The target is a bacterial acylphosphatase: MVILKAKIYGKVQGVWFRKYTYDFAKCIGLVGIVKNLEDGSVLAKVSGRDDKLEQFKEFLVKGSPDSRVDKIDYSWQDSSTEYLTFEIES

The starting antibody Fv, numbered sequentially along its heavy (H:) and light (L:) chains, is: VH: EVQLVQSGAEVKKPGSSVKVSCKASGGSVKYSDISWVRQAPGQGLEWMGAIVFIIGIPNYAQKFQGRVTITADESTSTAYMELSSLRSEDTAVYYCARKIFGEDLPDYWGQGTLVTVSS VL: NFMLTQPHSVSESPGKTVTISCTRSSGNIRIQYVQWYQQRPGSAPTTVIYEDDERPSGVPDRFSGSIDSSSNSASLTISGLKTEDEADYYCQSSENDEPVVVFGGGTKLTVL

Predicted structure:
């Protein structure tokens, strides 16, 4: 499975970033995960149609009501894991 | 210039429903959270729920789960709150409030809508 | 589920300073932002503090917000009190795990 990996930097933890990302991903039919990282960033791994992945990138720039997104690093990843839904990981 | 304009006052009978609108102006509403907050006469503020225009999935306070429906129409920049099975204790001023994503800006409030439930 | 507890009323003389407390019953108050709203009779609430200590444009700098982690509380401080500051004041915060909003019970400020 080809996965878009996004690492989101800024004021992105403690502002419900993961919850809003979860809701949006479910709304547009993407699968994957979102989680907080120890360095204060958020990691999203997402798979789906290319047009939906572009919408997801636009959403991540905004994040949540109280977030401030300073930078997003994108990469592509091949994974043996096959996501069936979109989930928040701890 | 962010503005929220709500629909006019309503008088309702017990057991009926009310739908209050909240029209936002001042740019794109796409990344806006609209909260609904009510205030009974002489009482404090009580959060009912919220919706984000681009997401379209509401979040509800547990107290109102099953009676409240919050929707949003991005094409008209309007959010709606519908409260069903009205009782006299639902008499209140109903406010909408808007928070724009990722901006270092305060919430903005509508003017309020008085809903009176009486027999 | 948590509560935000405010004093029911406070009063103070013009020119003096008042502090209105807002104590969170569970969960660390510093995790979620605290907002403060002013509501004059017959009017919609307006924001006087957001994101713990930020003032919106047009709010005088005599309004300030603070967080005290040791007492798990937020405070709104109004210095140089004016009669126009007489209003109800509400604090607001959110659940840590869900985007669920909670208001404090409100404080009636009287300027005598």
């Amino acid at each position: 499975m080809v996965i878009l990996k996004a690492k989101i930097y800024g004021k992105v933890q403690g502002v419900w970033f993961r919850k809003y990302t979860y809701d949006f991903a479910k709304c547009i039919g993407l699968v994957g995960i979102v989680k907080n990282l120890e360095d204060g960033s958020v990691l999203a791994k997402v798979s789906g149609r290319d047009d939906k992945l572009e919408q997801f990138k636009e959403f991540l720039v905004k994040g949540s009501p109280d977030s401030r997104v300073d930078k997003i690093d994108y990469s592509w990843q091949d994974s043996s894991t096959e996501y069936l839904t979109f989930e928040i990981e701890s | 210039e962010v503005q929220l304009v709500q629909s006019g006052a309503e008088v309702k009978k017990p057991g009926s429903s009310v739908k209050v609108s909240c029209k936002a102006s001042g740019g794109s509403v796409k990344y806006s959270d609209i909260s609904w907050v009510r205030q009974a006469p002489g009482q404090g503020l009580e959060w009912m729920g919220a919706i984000v225009f681009i997401i379209g999935i509401p979040n509800y306070a547990q107290k109102f789960q099953g009676r409240v429906t919050i929707t949003a129409d991005e094409s008209t920049s309007t959010a709606y709150m519908e409260l069903s099975s009205l009782r006299s204790e639902d008499t209140a001023v109903y406010y909408c409030a808007r928070k724009i994503f990722g901006e270092d800006l305060p919430d903005y409030w509508g003017q309020g809508t008085l809903v009176t439930v009486s027999s | 589920n948590f509560m935000l507890t405010q004093p029911h009323s406070v009063s103070e003389s013009p020119g003096k300073t008042v502090t209105i407390s807002c104590t969170r019953s569970s969960g660390n108050i510093r995790i979620q932002y605290v907002q403060w709203y002013q509501q004059r009779p017959g009017s919609a609430p307006t924001t006087v503090i957001y994101e713990d200590d930020e003032r919106p444009s047009g709010v005088p700098d005599r309004f300030s917000g603070s967080i005290d982690s040791s007492s798990n509380s937020a405070s709104l401080t109004i210095s140089g009190l004016k009669t126009e500051d007489e209003a109800d004041y509400y604090c607001q915060s959110s659940e840590n795990d869900e985007p669920v909003v909670v208001f404090g019970g409100g404080t009636k400020l009287t300027v005598l």

Every structure and outcome here is computed, with nothing measured at the bench.

When F to R at position H:101 is introduced into the starting design, predicted binding declines. This CDR-H3 phenylalanine rests against target residues Y20, F59 and the stretch from K62 to P65 (target residues carry no prefix). The variant cannot be placed reliably, but a charge probably suits this partly aromatic surface poorly. The start remains the incumbent, our best design so far.

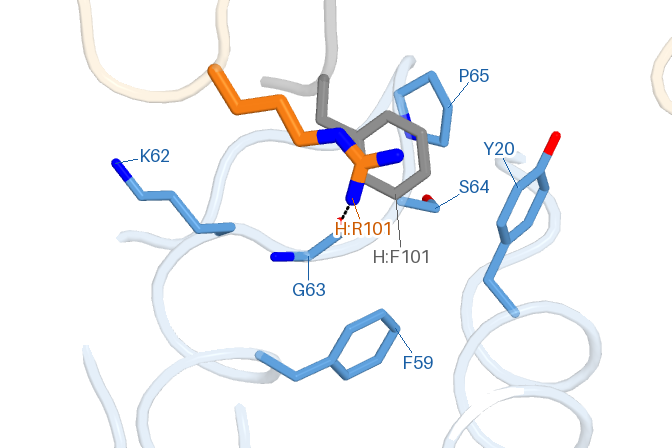
F to R at position H:101 near Y20, F59 and K62 to P65, with the old side chain gray, the new one orange and target residues blue. Here and below, any dashes link polar atoms that lie close in one sampled model; the text follows the consensus of the predictions, so the two can differ.

The variant pairing K to F at position H:99 with G to A at position H:102 loses predicted strength. In the incumbent's CDR-H3, H:K99 touches P65, while H:G102 makes a backbone-to-backbone hydrogen bond with S64. Extra bulk could disturb either, but the modelled pose is uncertain and neither mutation can be singled out.

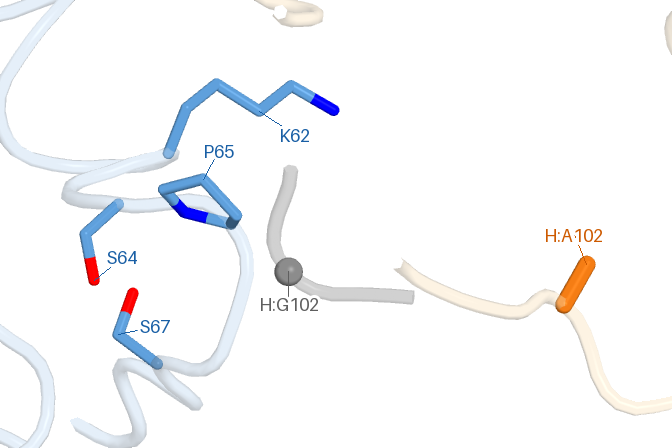
G to A at position H:102, overlaid on the earlier pose, near K62, S64, P65 and S67.

With K to W at position H:99 and V to W at position L:100, the design is a weaker predicted binder. Large rings replace both the lysine against P65 and a CDR-L3 valine that only grazes W16. Crowding is plausible, though there is no dependable pose to confirm it.

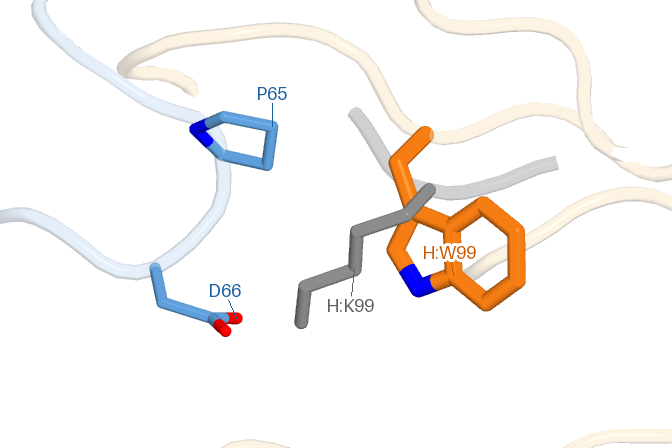
K to W at position H:99, near P65 and D66.

It seems that K to F at position H:99, on its own, is unfavorable to predicted binding. Again the placement is unclear, but this trial isolates the substitution. A flexible lysine may fit beside P65 where a rigid ring cannot, and its charge may suit nearby D66.

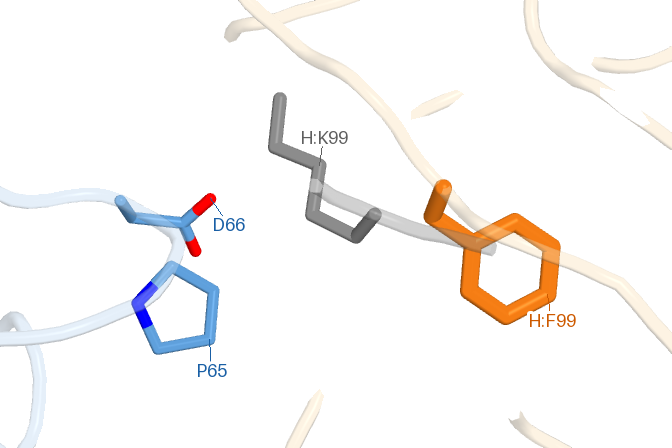
K to F at position H:99, overlaid on the earlier pose, near P65 and D66.

When Y to K at position L:33 enters the incumbent, modelled binding declines. This CDR-L1 tyrosine hydrogen-bonds to K11 and lies against both K11 and D66. The variant has no trustworthy pose, but giving up the ring and bringing a positive charge close to K11 are likely costs.

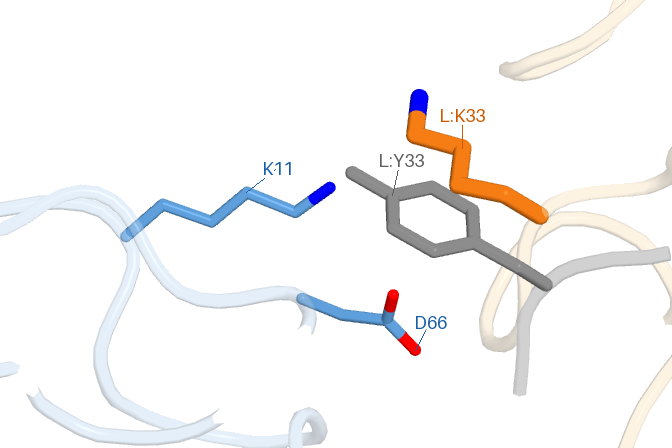
Y to K at position L:33, near K11 and D66.

The interaction made by combining I to V at position H:54 with N to P at position L:96 gains predicted strength. In CDR-H2, the shorter valine keeps F59 but lets go of F24. In CDR-L3, the asparagine only brushed W16, whereas the proline's backbone hydrogen-bonds to it, perhaps because the loop is stiffer. Elsewhere, H:N59 gains a hydrogen bond to K19 and L:D97 a salt bridge with R18, while L:P99 leaves W16 and K19. Credit cannot be divided, and both mutations carry forward.

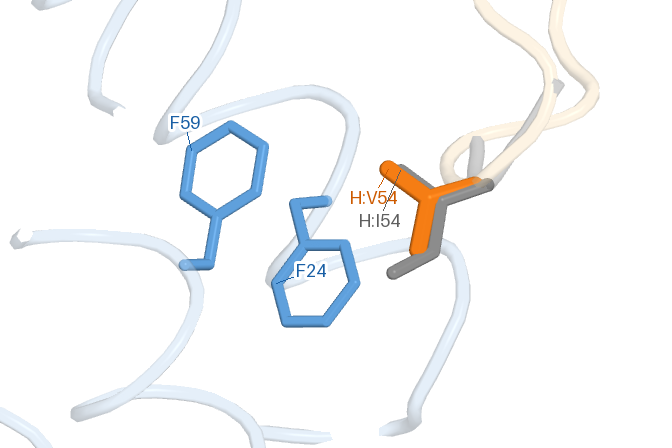
I to V at position H:54, near F24 and F59.

As a variant of this incumbent, D to R at position H:104 is predicted to bind about equally well. The CDR-H3 aspartate has no consistent partner, while arginine leans on R68, where like-charge repulsion may offset the packing. Other contacts reshuffle, with W16 trading its backbone partner L:P96 for L:E98. The mutation is not kept.

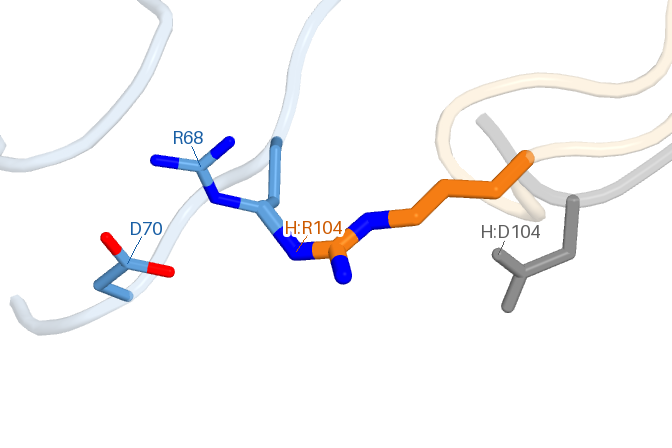
D to R at position H:104, near R68 and D70.

V to S at position H:54 appears highly unfavorable to computed binding. The valine sits against F59 on a target helix, and the serine variant finds no convincing pose. A small polar group is probably a poor cover for that aromatic ring.

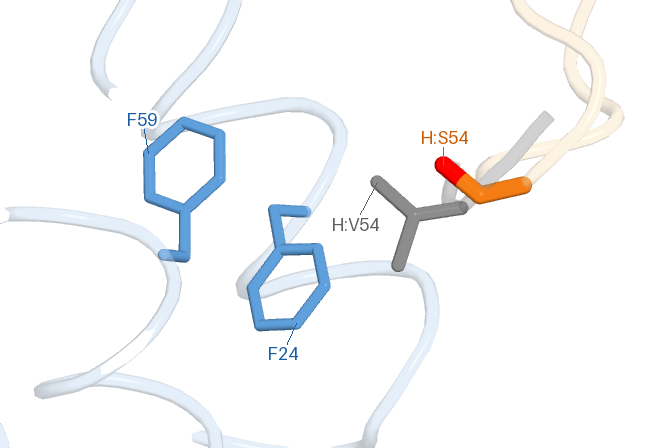
V to S at position H:54, near F24 and F59.

When F to E at position H:101 is introduced, predicted binding falls sharply. The ring that meets Y20, F59 and K62 to P65 is gone, and the complex becomes uncertain. Both charges have now fared badly here, which suggests a cost to taking a charged group out of water.

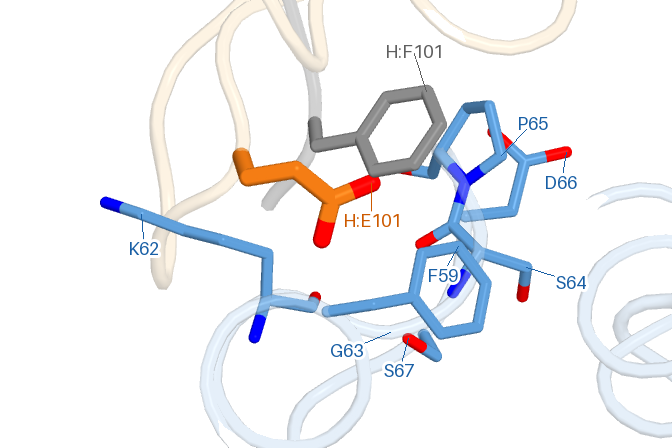
F to E at position H:101, near F59 and K62 to S67.

The interaction made by F to L at position H:101 gains a great deal of predicted strength. Leucine actually touches less, retaining K62 and P65 from the phenylalanine's broad footprint. Around it, H:Y31 gains packing and a hydrogen bond with E58, and H:D33 exchanges its hydrogen bond to Y20 for contact with P65. Meanwhile H:K99 and H:G102 lose their links to P65. A smaller nonpolar side chain may let the neighboring loops settle better. This becomes the incumbent.

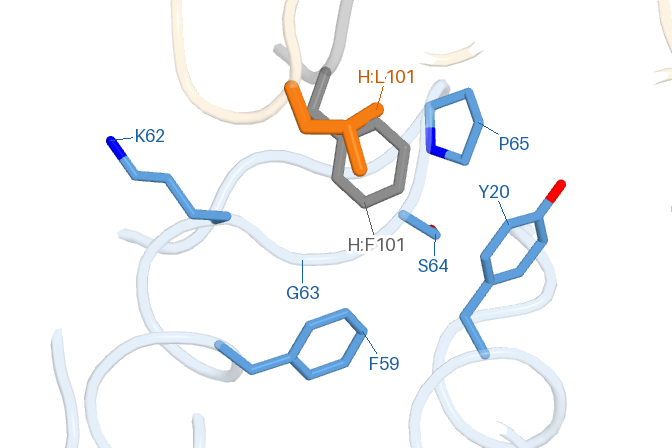
F to L at position H:101, near Y20, F59 and K62 to P65.

With I to L at position H:57, the design is a weaker predicted binder. Both isomers sit against D23 from CDR-H2, so the contacts do not explain the drop.

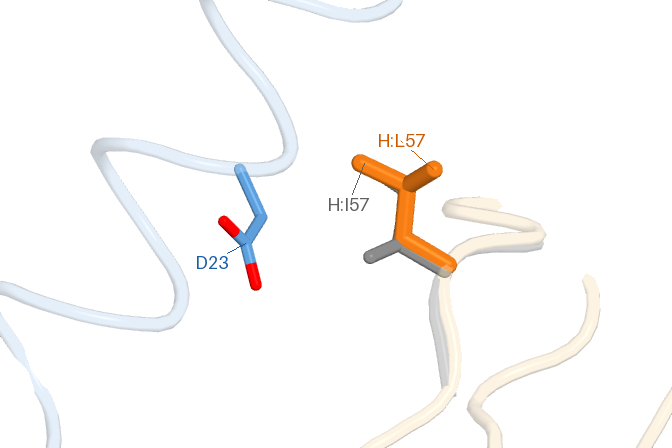
I to L at position H:57, near D23.

Together, I to F at position H:55 and V to H at position L:100 seem unfavorable to modelled binding. The antibody docks differently. Where H:I55 covers D23, F24 and F59, phenylalanine drops D23 and reaches E58 and K62, while the histidine loses the valine's faint touch on W16. Either mutation could be responsible.

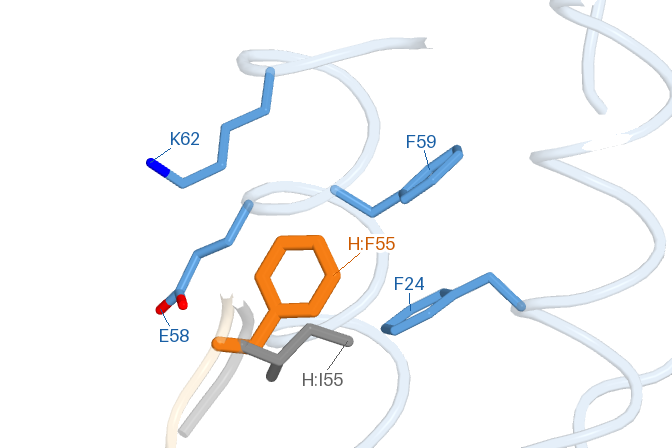
I to F at position H:55 near F24, E58, F59 and K62, with the old binder overlaid on the new pose.

When Q to A at position L:32 is introduced, expected binding declines. The CDR-L1 glutamine hydrogen-bonds to the backbone of G14, while alanine makes no lasting contact. L:I31 also loses its bond to K11, and L:S94 its hold on W16 and D66. New packing elsewhere, including L:P96 against G14, apparently does not compensate.

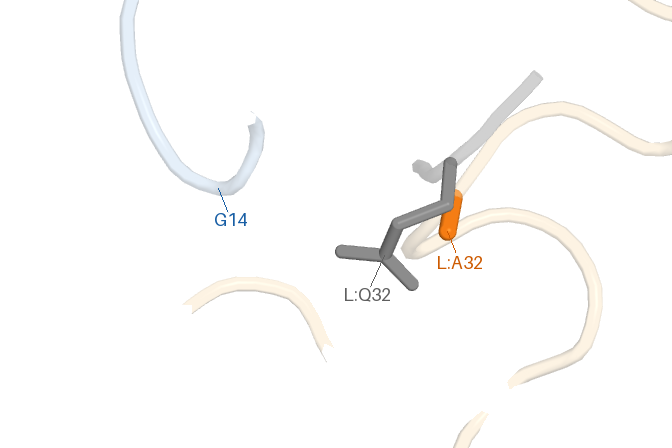
Q to A at position L:32, near G14.

The variant with D to R at position H:104, now alongside H:L101, gains predicted strength over the incumbent. Neither aspartate nor arginine steadily touches the target here, although H:L101 picks up S64. The contacts explain little, and an indirect effect on loop shape or charge is possible. A previously neutral mutation thus ranks differently in a new background, and it is carried forward.

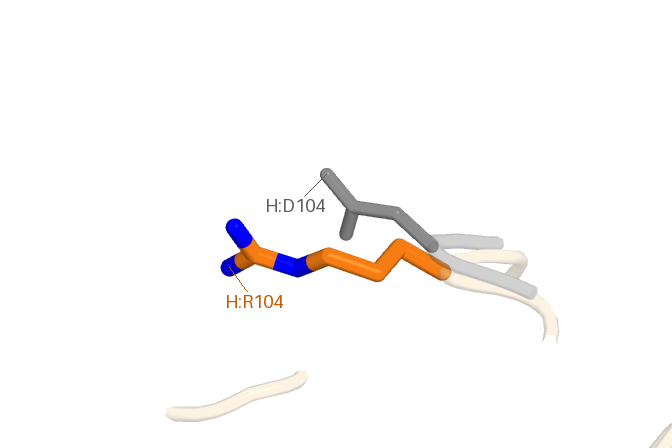
D to R at position H:104, with no target residue close enough to draw.

With L to M at position H:101 and E to I at position L:98, the design is an about equally effective binder in the model. Methionine keeps S64 and P65 but loses K62. L:98 bonds to W16 through its backbone both before and after, which may explain why so different a side chain is tolerated. The incumbent stays.

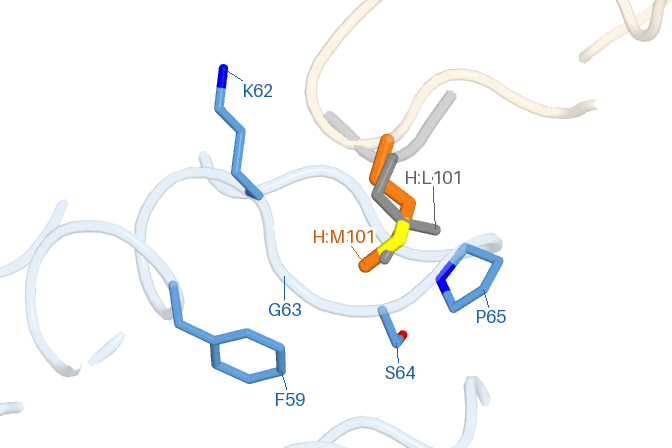
L to M at position H:101, near F59 and K62 to P65.

It seems that Q to T at position L:32 is inconsequential for predicted binding. Threonine gives up the hydrogen bond to G14 and merely skims it, so that bond alone is unlikely to explain the alanine result. Some bulk or polarity may be enough. Glutamine is retained.

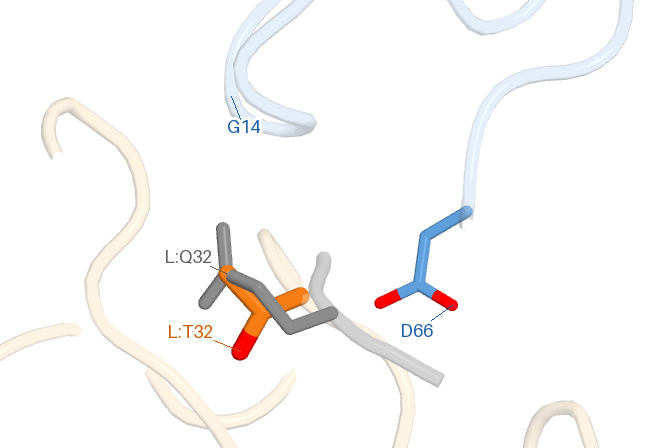
Q to T at position L:32, near G14 and D66.

When D to Y at position H:33 and I to L at position H:55 are introduced together, predicted binding holds steady. The pose shifts, however. In CDR-H1 the aspartate touched P65, whereas tyrosine lies against C27 and hydrogen-bonds to its backbone. The leucine keeps F24 and F59 but swaps D23 for E58. This arrangement offers no clear advantage, and neither mutation is kept.

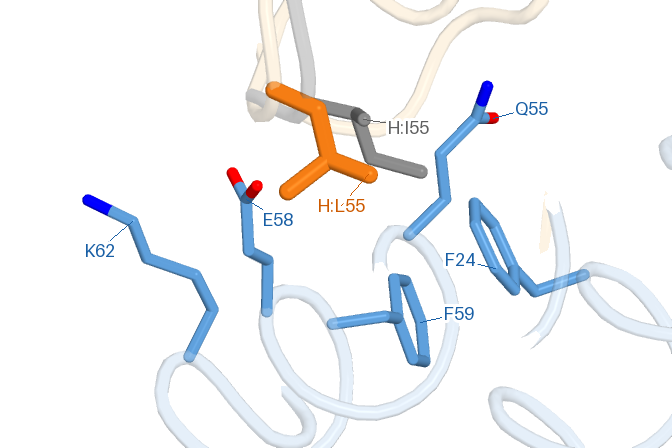
I to L at position H:55 near F24, Q55, E58, F59 and K62, with the old binder overlaid on the new pose.

The best design overall carries H:V54, H:L101, H:R104 and L:P96. Its interface is confidently modelled, and it is predicted to bind far better than the start: VH: EVQLVQSGAEVKKPGSSVKVSCKASGGSVKYSDISWVRQAPGQGLEWMGAIVFVIGIPNYAQKFQGRVTITADESTSTAYMELSSLRSEDTAVYYCARKILGERLPDYWGQGTLVTVSS VL: NFMLTQPHSVSESPGKTVTISCTRSSGNIRIQYVQWYQQRPGSAPTTVIYEDDERPSGVPDRFSGSIDSSSNSASLTISGLKTEDEADYYCQSSEPDEPVVVFGGGTKLTVL

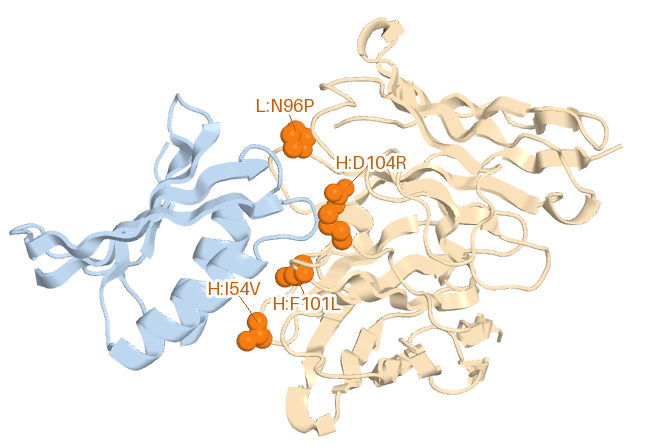
The final complex, with the target pale blue, the binder pale orange and side chains that differ from the start as orange spheres.

For this target, the predictions favor modestly sized nonpolar side chains against the helices and the P65 loop. That means leucine at H:101, with methionine tolerated in one paired trial, and H:V52, H:V54, H:I55 and H:I57 across Y20, D23, F24 and F59. Polar contacts border this patch: H:K30 and H:Y31 engage E58, and the backbone of H:G102 pairs with that of K62. Arginine at H:104 appears to help indirectly, depending on its background.

On the light chain, they favor tyrosine at L:33 against K11 and D66, glutamine or threonine at L:32 near G14, and a CDR-L3 that holds W16 through packing by L:S94 and L:P99 and backbone hydrogen bonds from L:E95 and L:E98. They disfavor either charge at H:101, serine at H:54, aromatic rings in place of H:K99, lysine at L:33, alanine at L:32, and even the conservative move to leucine at H:57.